# Editing a minibinder against a bacterial DUF7668 domain-containing protein

Target sequence: MEGVLEVSNETAAQIKGYIADYGCTLIELPPESWDTSVCIFMKSYWSVMIDLWTKEEGPSDLVLSAHVFEVENGYSIKIELVYVP

Starting binder, 92 residues: RKRPRPSYYYYYLYKFFKDLKEQGKIKFPYTPEAKEAQEALNEFLKAIQDDDFQNSSVLESLKIAIGLLIKSNQAIVVDESIEEKAKEMAKQ

Here is the predicted structure of the unmutated complex.
């Protein structure tokens, strides 16, 4: 299925809960966040990992993870989780 | 214990490639396309926090942004040699 797959209630809750447990206020990602984020081809899909930024710390240990699959008409994108690697 | 973690293997690949970027051995330039991707990610993160995570306009922007990110020359290919090295480093 082309496009961003439906973000389940469980995934959204995981993301919100993890950020709340981390104890932070997310801010807009500045240009510098691009220098630290990665996109890795894992033979059959892409693993995309974006470092998140917070008001309290600037660059944080939090990472947004997504997987991207090449499909017939583009990309199928699954938002996986937010976590501290 | 509250925080799920990905497999140990993914953790070390992430750290390995992030270290390469910090050493300047690979680059991830901040192009106009990268800026568009970043703006879409910011809107997505706000949408999650506002319980509006199924907003089709936000999801479409995110799709385009991630597609641009993948098409950039910044994608990192993992082969068997890199995988074995990452596993070795993880054991040290």
């Amino acid at each position: 299925m082309e496009g961003v797959l439906e973000v389940s209630n469980e995934t959204a809750a995981q993301i919100k809960g993890y950020i709340a447990d981390y104890g932070c206020t997310l801010i807009e990602l500045p240009p510098e966040s691009w220098d630290t984020s990665v996109c890795i081809f894992m033979k059959s899909y892409w693993s995309v990992m974006i470092d998140l930024w917070t008001k309290e710390e600037g660059p944080s240990d939090l990472v947004l993870s997504a997987h991207v699959f090449e499909v017939e008409n583009g990309y199928s994108i699954k938002i996986e989780l937010v976590y501290v690697p | 214990r509250k925080r799920p973690r990905p497999s140990y293997y993914y953790y070390y690949l992430y750290k390995f490639f992030k270290d390469l970027k910090e050493q300047g051995k690979i680059k991830f330039p901040y192009t106009p396309e990268a800026k568009e991707a970043q703006e879409a990610l910011n809107e997505f993160l706000k949408a999650i926090q506002d319980d509006d995570f199924q907003n089709s306009s936000v999801l479409e922007s995110l799709k385009i942004a991630i597609g641009l990110l993948i098409k950039s020359n910044q994608a990192i290919v993992v082969d068997e040699s890199i995988e074995e090295k990452a596993k070795e480093m993880a054991k040290q």

The site spans target strands and the helices and loops beside them. The binder's first helix lies against target Ile40, Met42, Met49 and Pro85, and the following loop meets target Trp34. Its second helix covers target Ile15, Leu26 and Leu29, and its third reaches target Val4, Trp46 and Ile77.

All structures and binding outcomes here are computed predictions, with no assay behind them. Each candidate edits the best design so far and is compared with it.

## 1. Y11W and E83Q

Q: Should Y11W with E83Q be considered a predicted downgrade?

A: No, essentially a lateral move. Binder Trp11 rests on target Pro85 as tyrosine does, while Gln83 gives up a salt bridge to target Lys43, which appears dispensable. The starting design stays.

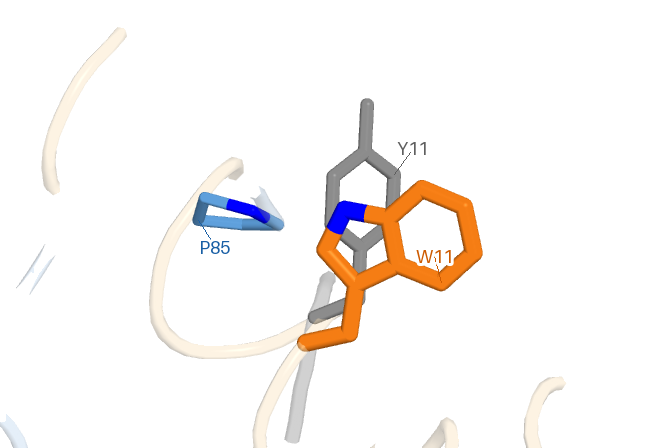
Y11W beside target Pro85, with the old side chain gray, the new one orange and target residues blue. The close-ups each come from a single predicted structure, whose polar contacts are dashed; the discussion ignores those that don't recur across predictions.

## 2. R3K, A34N and F44L

Q: What is the predicted binding consequence of R3K, A34N and F44L?

A: Decline. Before editing, binder Arg3 meets target Asp21 and Tyr22, Ala34 sits against target Trp34, and Phe44 covers target Val7 and Ile79. The candidate cannot be placed reliably, so the cause is unclear. It is dropped.

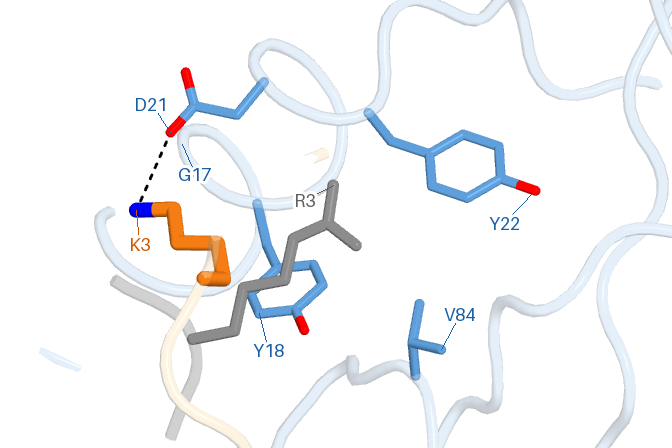
R3K with target Tyr18, Asp21 and Tyr22.

## 3. F28H, Y30N and K63Q

Q: Are F28H, Y30N and K63Q likely to harm predicted binding?

A: No, likely neutral. Binder His28 still touches target Trp34, but Asn30 loses tyrosine's contact with that ring and target Pro31. Gln63 trades a salt bridge with target Glu2 for a hydrogen bond to the backbone of target Tyr75. Gains may offset losses; nothing is kept.

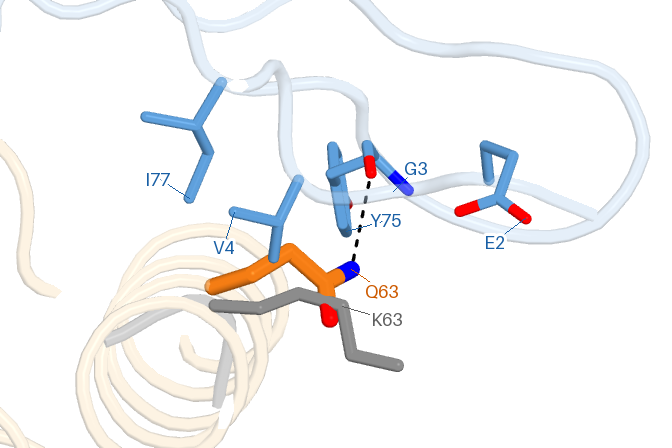
K63Q with target Glu2, Val4, Tyr75 and Ile77.

## 4. L62W, K63S and I70S

Q: Is predicted binding better after L62W, K63S and I70S, or not?

A: Not better; about unchanged. Binder Trp62 reaches beyond target Val4 to Leu64, Ala66, Ile77 and Ile79. The serines cover less: Ser63 keeps only target Gly3, and Ser70 only target Trp46. The large ring may compensate for them. The starting design stays.

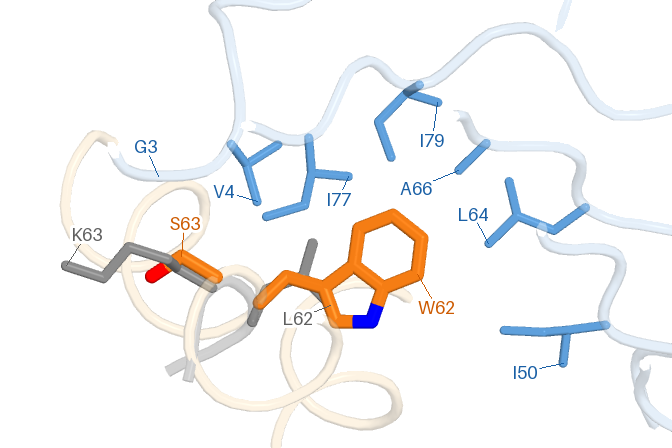
K63S and L62W with target Gly3, Val4, Leu64, Ile77 and Ile79.

## 5. R3Q

Q: Is R3Q a predicted downgrade from the best design so far?

A: No, roughly a tie. Binder Gln3 gives up arginine's hold on target Asp21 and Tyr22 and finds no lasting partner, suggesting that those contacts contribute little. The edit is not kept.

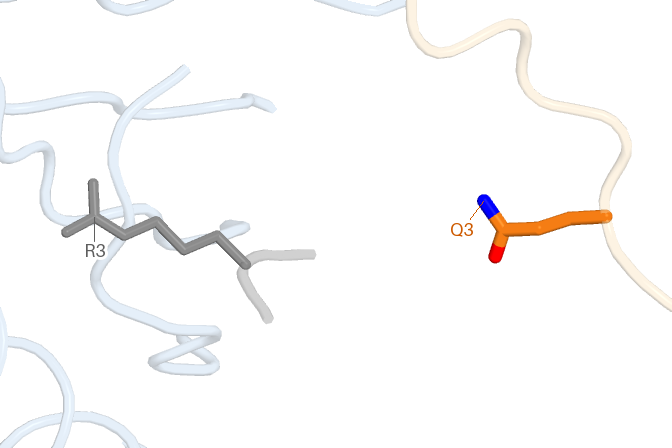
R3Q, with the old binder overlaid on the new pose and no target residue near enough to draw.

## 6. L13R and L62K

Q: What binding consequence is expected from L13R and L62K?

A: None. The binder shifts. Its Arg13 leaves target Met42 to touch Met49 and hydrogen-bond with Ser47, and its Lys62 moves from target Val4 to Glu2. Both long, charged side chains seem to find alternative partners. Neither is kept.

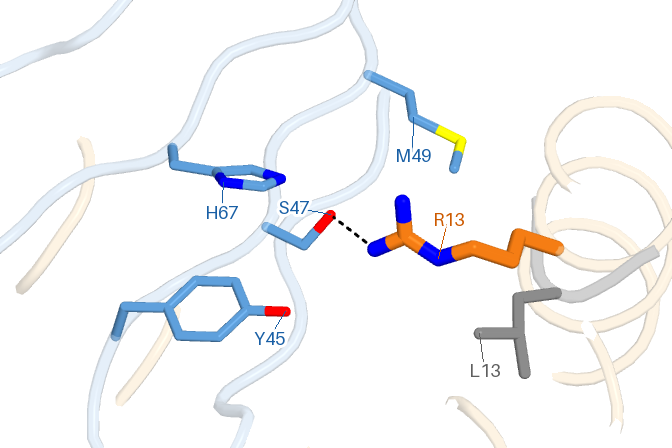
L13R with target Tyr45, Ser47 and Met49, the old binder overlaid on the new pose.

## 7. R3F

Q: Is R3F expected to harm binding?

A: No, likely neutral. Binder Phe3 leans on target Tyr18 in place of Asp21 and Tyr22. With charged, polar and aromatic residues faring alike, this position looks permissive. The starting design stays.

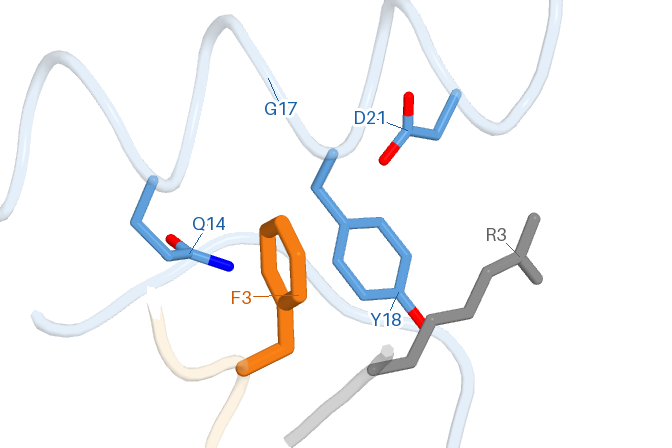
R3F with target Tyr18 and Asp21, the old binder overlaid on the new pose.

## 8. A34G, Q49L and I70L

Q: Is modelled binding better after A34G, Q49L and I70L?

A: No, it's worse. Originally binder Ala34 touches target Trp34, Gln49 touches target Leu26, and Ile70 meets target Trp46, Val68 and Tyr75. No dependable pose emerges. Glycine may loosen the helix, but no edit is isolated, and all are dropped.

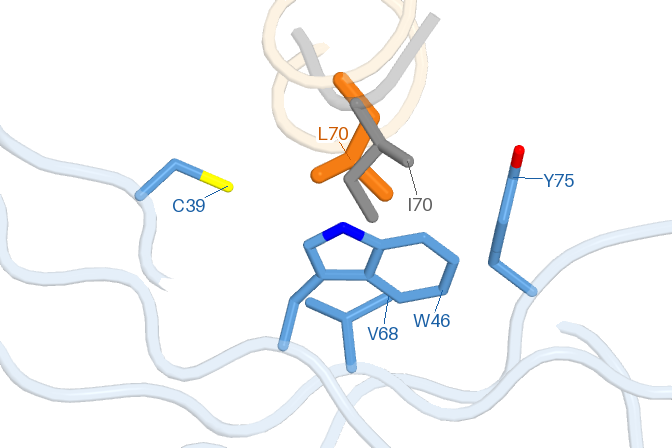
I70L with target Cys39, Trp46, Val68 and Tyr75.

## 9. Y30M and L62G

Q: Should Y30M with L62G count as a predicted downgrade?

A: Yes, a downgrade, and it is discarded. The edits remove the binder's ring beside target Pro31 and Trp34 and its leucine against target Val4, and the pose becomes uncertain. Both positions tolerate other replacements, so a helix-weakening glycine is one possible cause.

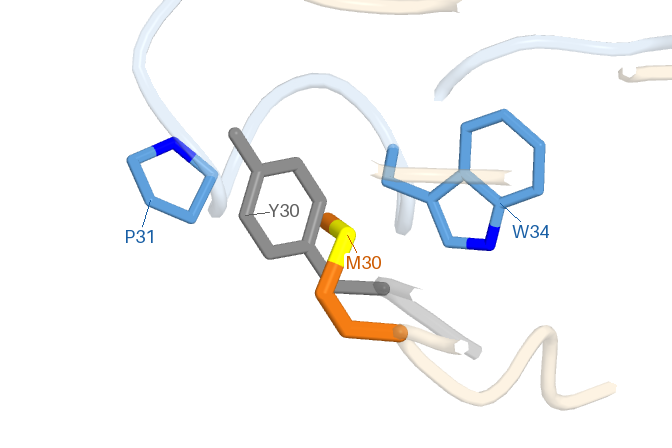
Y30M with target Pro31 and Trp34.

## 10. Y11L and L13F

Q: What is the computed effect of Y11L and L13F on binding?

A: None. Binder Leu11 keeps the contact with target Pro85, and Phe13 the contact with target Met42. Aliphatic and aromatic side chains seem to serve equally here. The starting design stays.

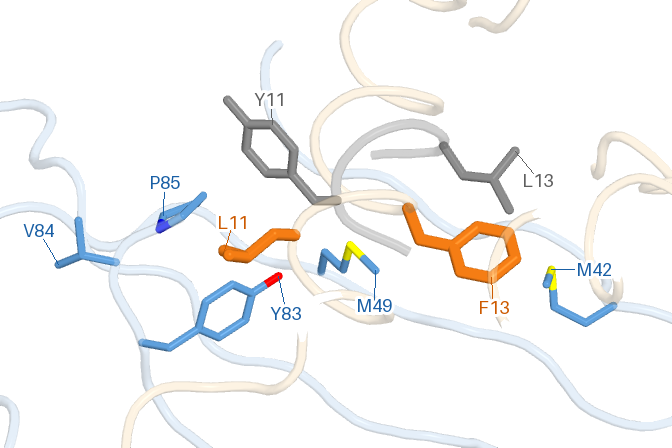
L13F and Y11L with target Met42, Met49 and Pro85.

## 11. Y30D and T31F

Q: Are Y30D and T31F likely to harm predicted binding?

A: Yes, likely harmful. Aspartate replaces the binder tyrosine against target Pro31 and Trp34, while binder Thr31 has no regular contact to lose. A charge may suit those rings poorly, but the candidate's placement is too uncertain to tell. Both edits are dropped.

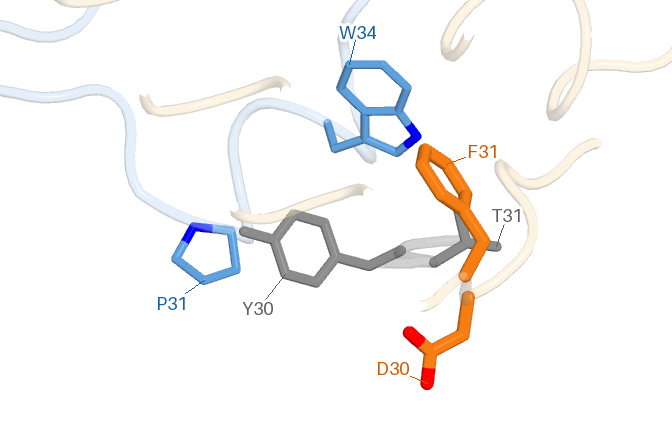
Y30D and T31F overlaid on the earlier design's pose, with target Pro31 and Trp34.

## 12. Q38L

Q: Is predicted binding better after Q38L, or not?

A: Better, yes. In the second helix, binder Gln38 touches target Leu29 and hydrogen-bonds to target Ser33 and the Pro30 backbone. Leucine gives up those bonds and nestles against target Pro31 and Trp34. Covering these nonpolar rings probably outweighs polar bonds that water could also supply. This becomes the best design so far.

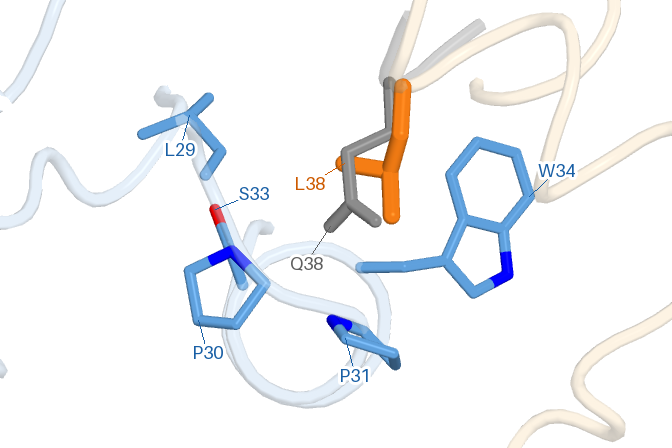
Q38L with target Leu29, Pro30, Pro31, Ser33 and Trp34.

## 13. L69Y, I70V and I76V

Q: Do L69Y, I70V and I76V amount to a predicted downgrade?

A: No, an upgrade. Binder Leu69 touches target Trp34 and Cys39; Tyr69 lies against Trp34 and also hydrogen-bonds to it. Binder Val70 keeps target Trp46 and exchanges Val68 for Cys39. Binder Val76 grazes target Phe41, where isoleucine has no stable contact. Tyrosine plausibly suits the partly polar tryptophan ring, but the pose also shifts and the credit cannot be divided. All three edits carry forward.

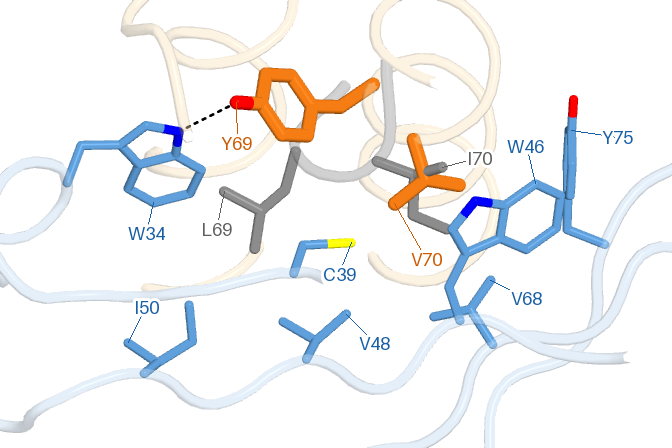
I70V and L69Y with target Trp34, Cys39, Trp46 and Val68.

## 14. Y9W

Q: What does Y9W mean for predicted binding?

A: Decline. Binder Tyr9 only brushes target Tyr45, and tryptophan makes no lasting contact. Elsewhere, hydrogen bonds to target Tyr18 and Leu26 disappear. The local change explains little, and the edit is dropped.

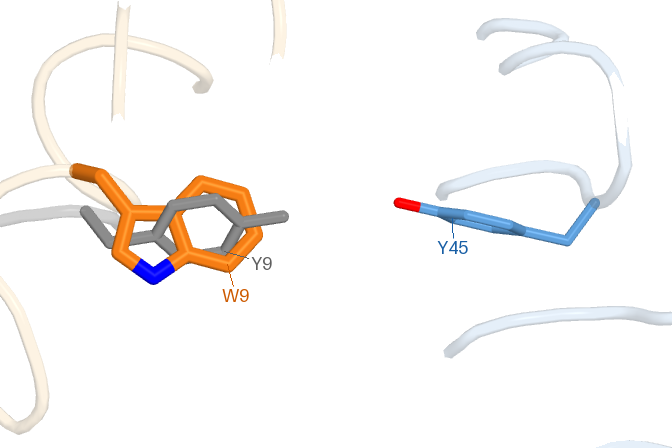
Y9W beside target Tyr45.

## 15. R3M, K63I and K71F

Q: Are R3M, K63I and K71F expected to harm binding?

A: Yes, likely very harmful. In the best design so far, binder Arg3, Lys63 and Lys71 form salt bridges with target Asp61, Glu6 and Glu70, respectively. In the shifted pose, Met3 touches target Tyr18, Ile63 touches target Gly3 and Val4, and Phe71 finds no partner. Positions 3 and 63 tolerate neutral residues in earlier candidates, so the combined charge loss, or Lys71 itself, may matter. Nothing is kept.

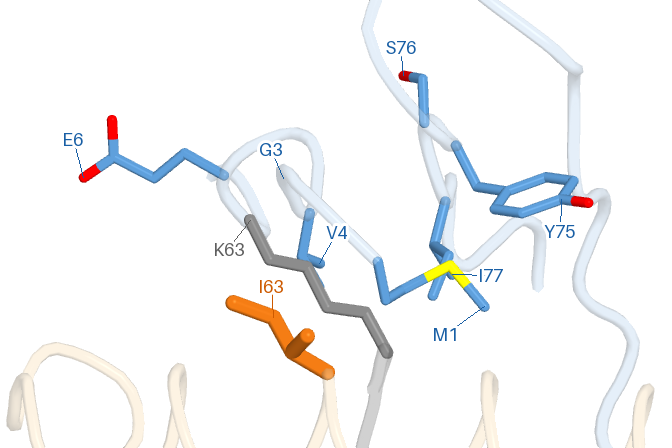
K63I with target Gly3, Val4, Glu6 and Ile77.

## 16. I48L and G67S

Q: Is computed binding better after I48L and G67S?

A: Better, yes. Binder Leu48 keeps isoleucine's contact with target Ile15 and adds Ala12. Binder Ser67 settles against target Tyr75, which glycine only skims. Both replacements generally suit a helix better and may fill space more snugly, though neither is tested alone and the pose shifts. Both join the best design so far.

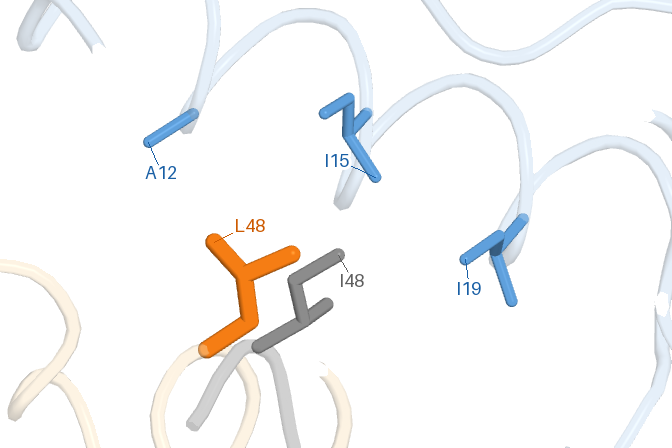
I48L with target Ala12, Ile15 and Ile19.

## 17. Q49E

Q: Should Q49E be considered a predicted downgrade?

A: Yes, a large one. Binder Gln49 grazes target Leu26, whereas glutamate grazes target Lys16 without forming a salt bridge. The binder's first helix also loses contacts with target Val38 and Met42. These changes do not readily explain so steep a fall. The edit is dropped.

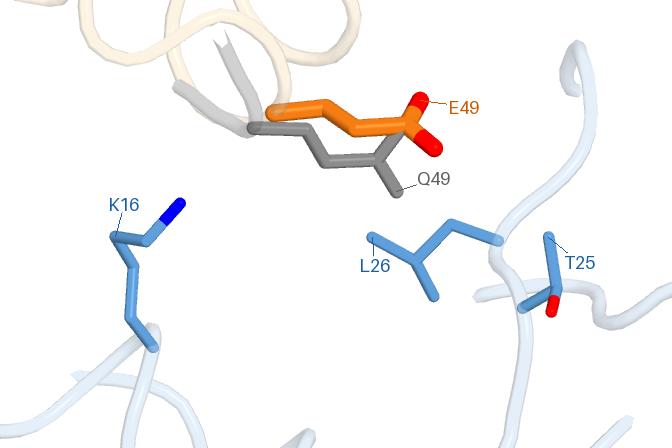
Q49E with target Lys16, Thr25 and Leu26.

## 18. K21R

Q: What binding consequence is predicted for K21R?

A: Decline. Binder Lys21 hydrogen-bonds to the backbone of target Asp35 and Ser37; arginine does the same and adds target Trp34. Contacts also rearrange around binder Leu62 and Lys63, leaving the cause unclear. An extra hydrogen bond guarantees nothing, and lysine stays.

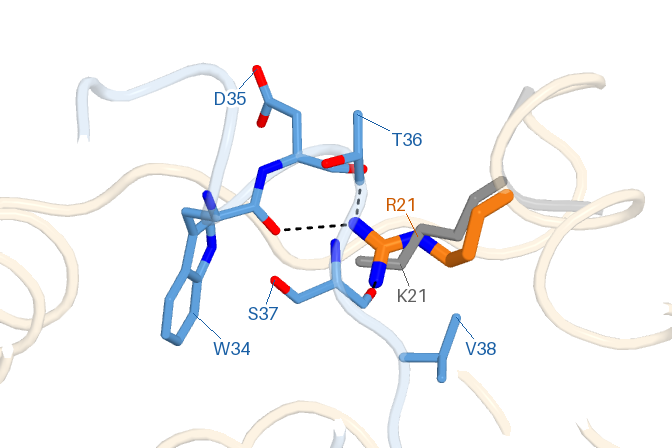
K21R with target Trp34, Asp35 and Ser37.

## 19. F17L and I66L

Q: Are F17L and I66L likely to harm modelled binding?

A: Yes, likely very harmful. Binder Leu17 still meets target Val38 and Ile40, but with a smaller side chain. Binder Leu66 keeps target Ile77 and loses Val48. These hydrophobic strand surfaces may demand particular shapes, though either edit could be responsible. Both are dropped.

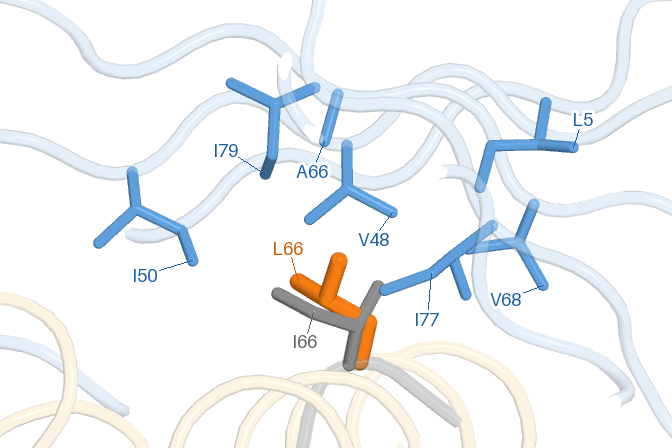
I66L with target Val48, Ile50, Ile77 and Ile79.

## What this target wants

The best design overall is candidate 16, carrying Q38L, I48L, G67S, L69Y, I70V and I76V. It is predicted to bind far better than the start, with a confidently modelled interface.

Final sequence: RKRPRPSYYYYYLYKFFKDLKEQGKIKFPYTPEAKEALEALNEFLKALQDDDFQNSSVLESLKIAISLYVKSNQAVVVDESIEEKAKEMAKQ

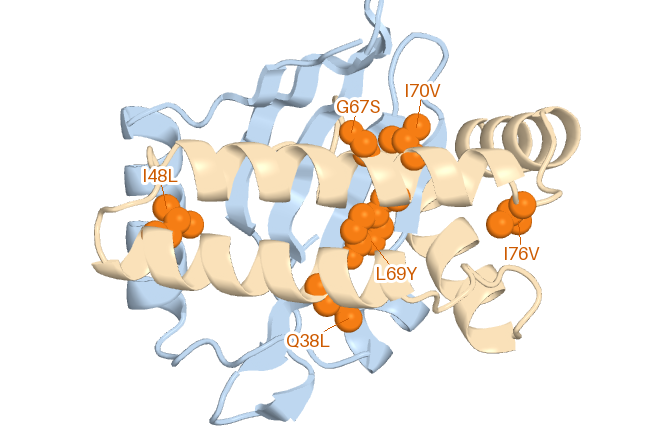
The final complex, with the target pale blue, the binder pale orange and side chains that differ from the start as orange spheres.

The predictions favor surrounding target Trp34 with nonpolar and aromatic side chains: binder Phe28, Tyr30, Ala34, Leu38 and Tyr69. Leu38 has the clearest support, because it improves the prediction on its own.

They also favor well-fitted hydrophobic residues elsewhere: binder Phe17 on target Val38 and Ile40, Ile66 on target Val48 and Ile77, and Leu48 on target Ala12 and Ile15. Compact binder Ser67 and Val70 suit target Tyr75, although these, like Leu48 and Tyr69, are tested only in groups. At the polar positions, the predictions prefer binder Lys21 to arginine and Gln49 to glutamate. Binder positions 3, 11 and 13 look permissive in the starting design.

Changes the predictions discourage include tryptophan at binder position 9, leucines at 17 and 66 together, and stripping the positive charges from 3, 63 and 71 at once. Replacing binder Ala34 or introducing glycine into a helix also deserves caution, though that evidence comes only from combined edits.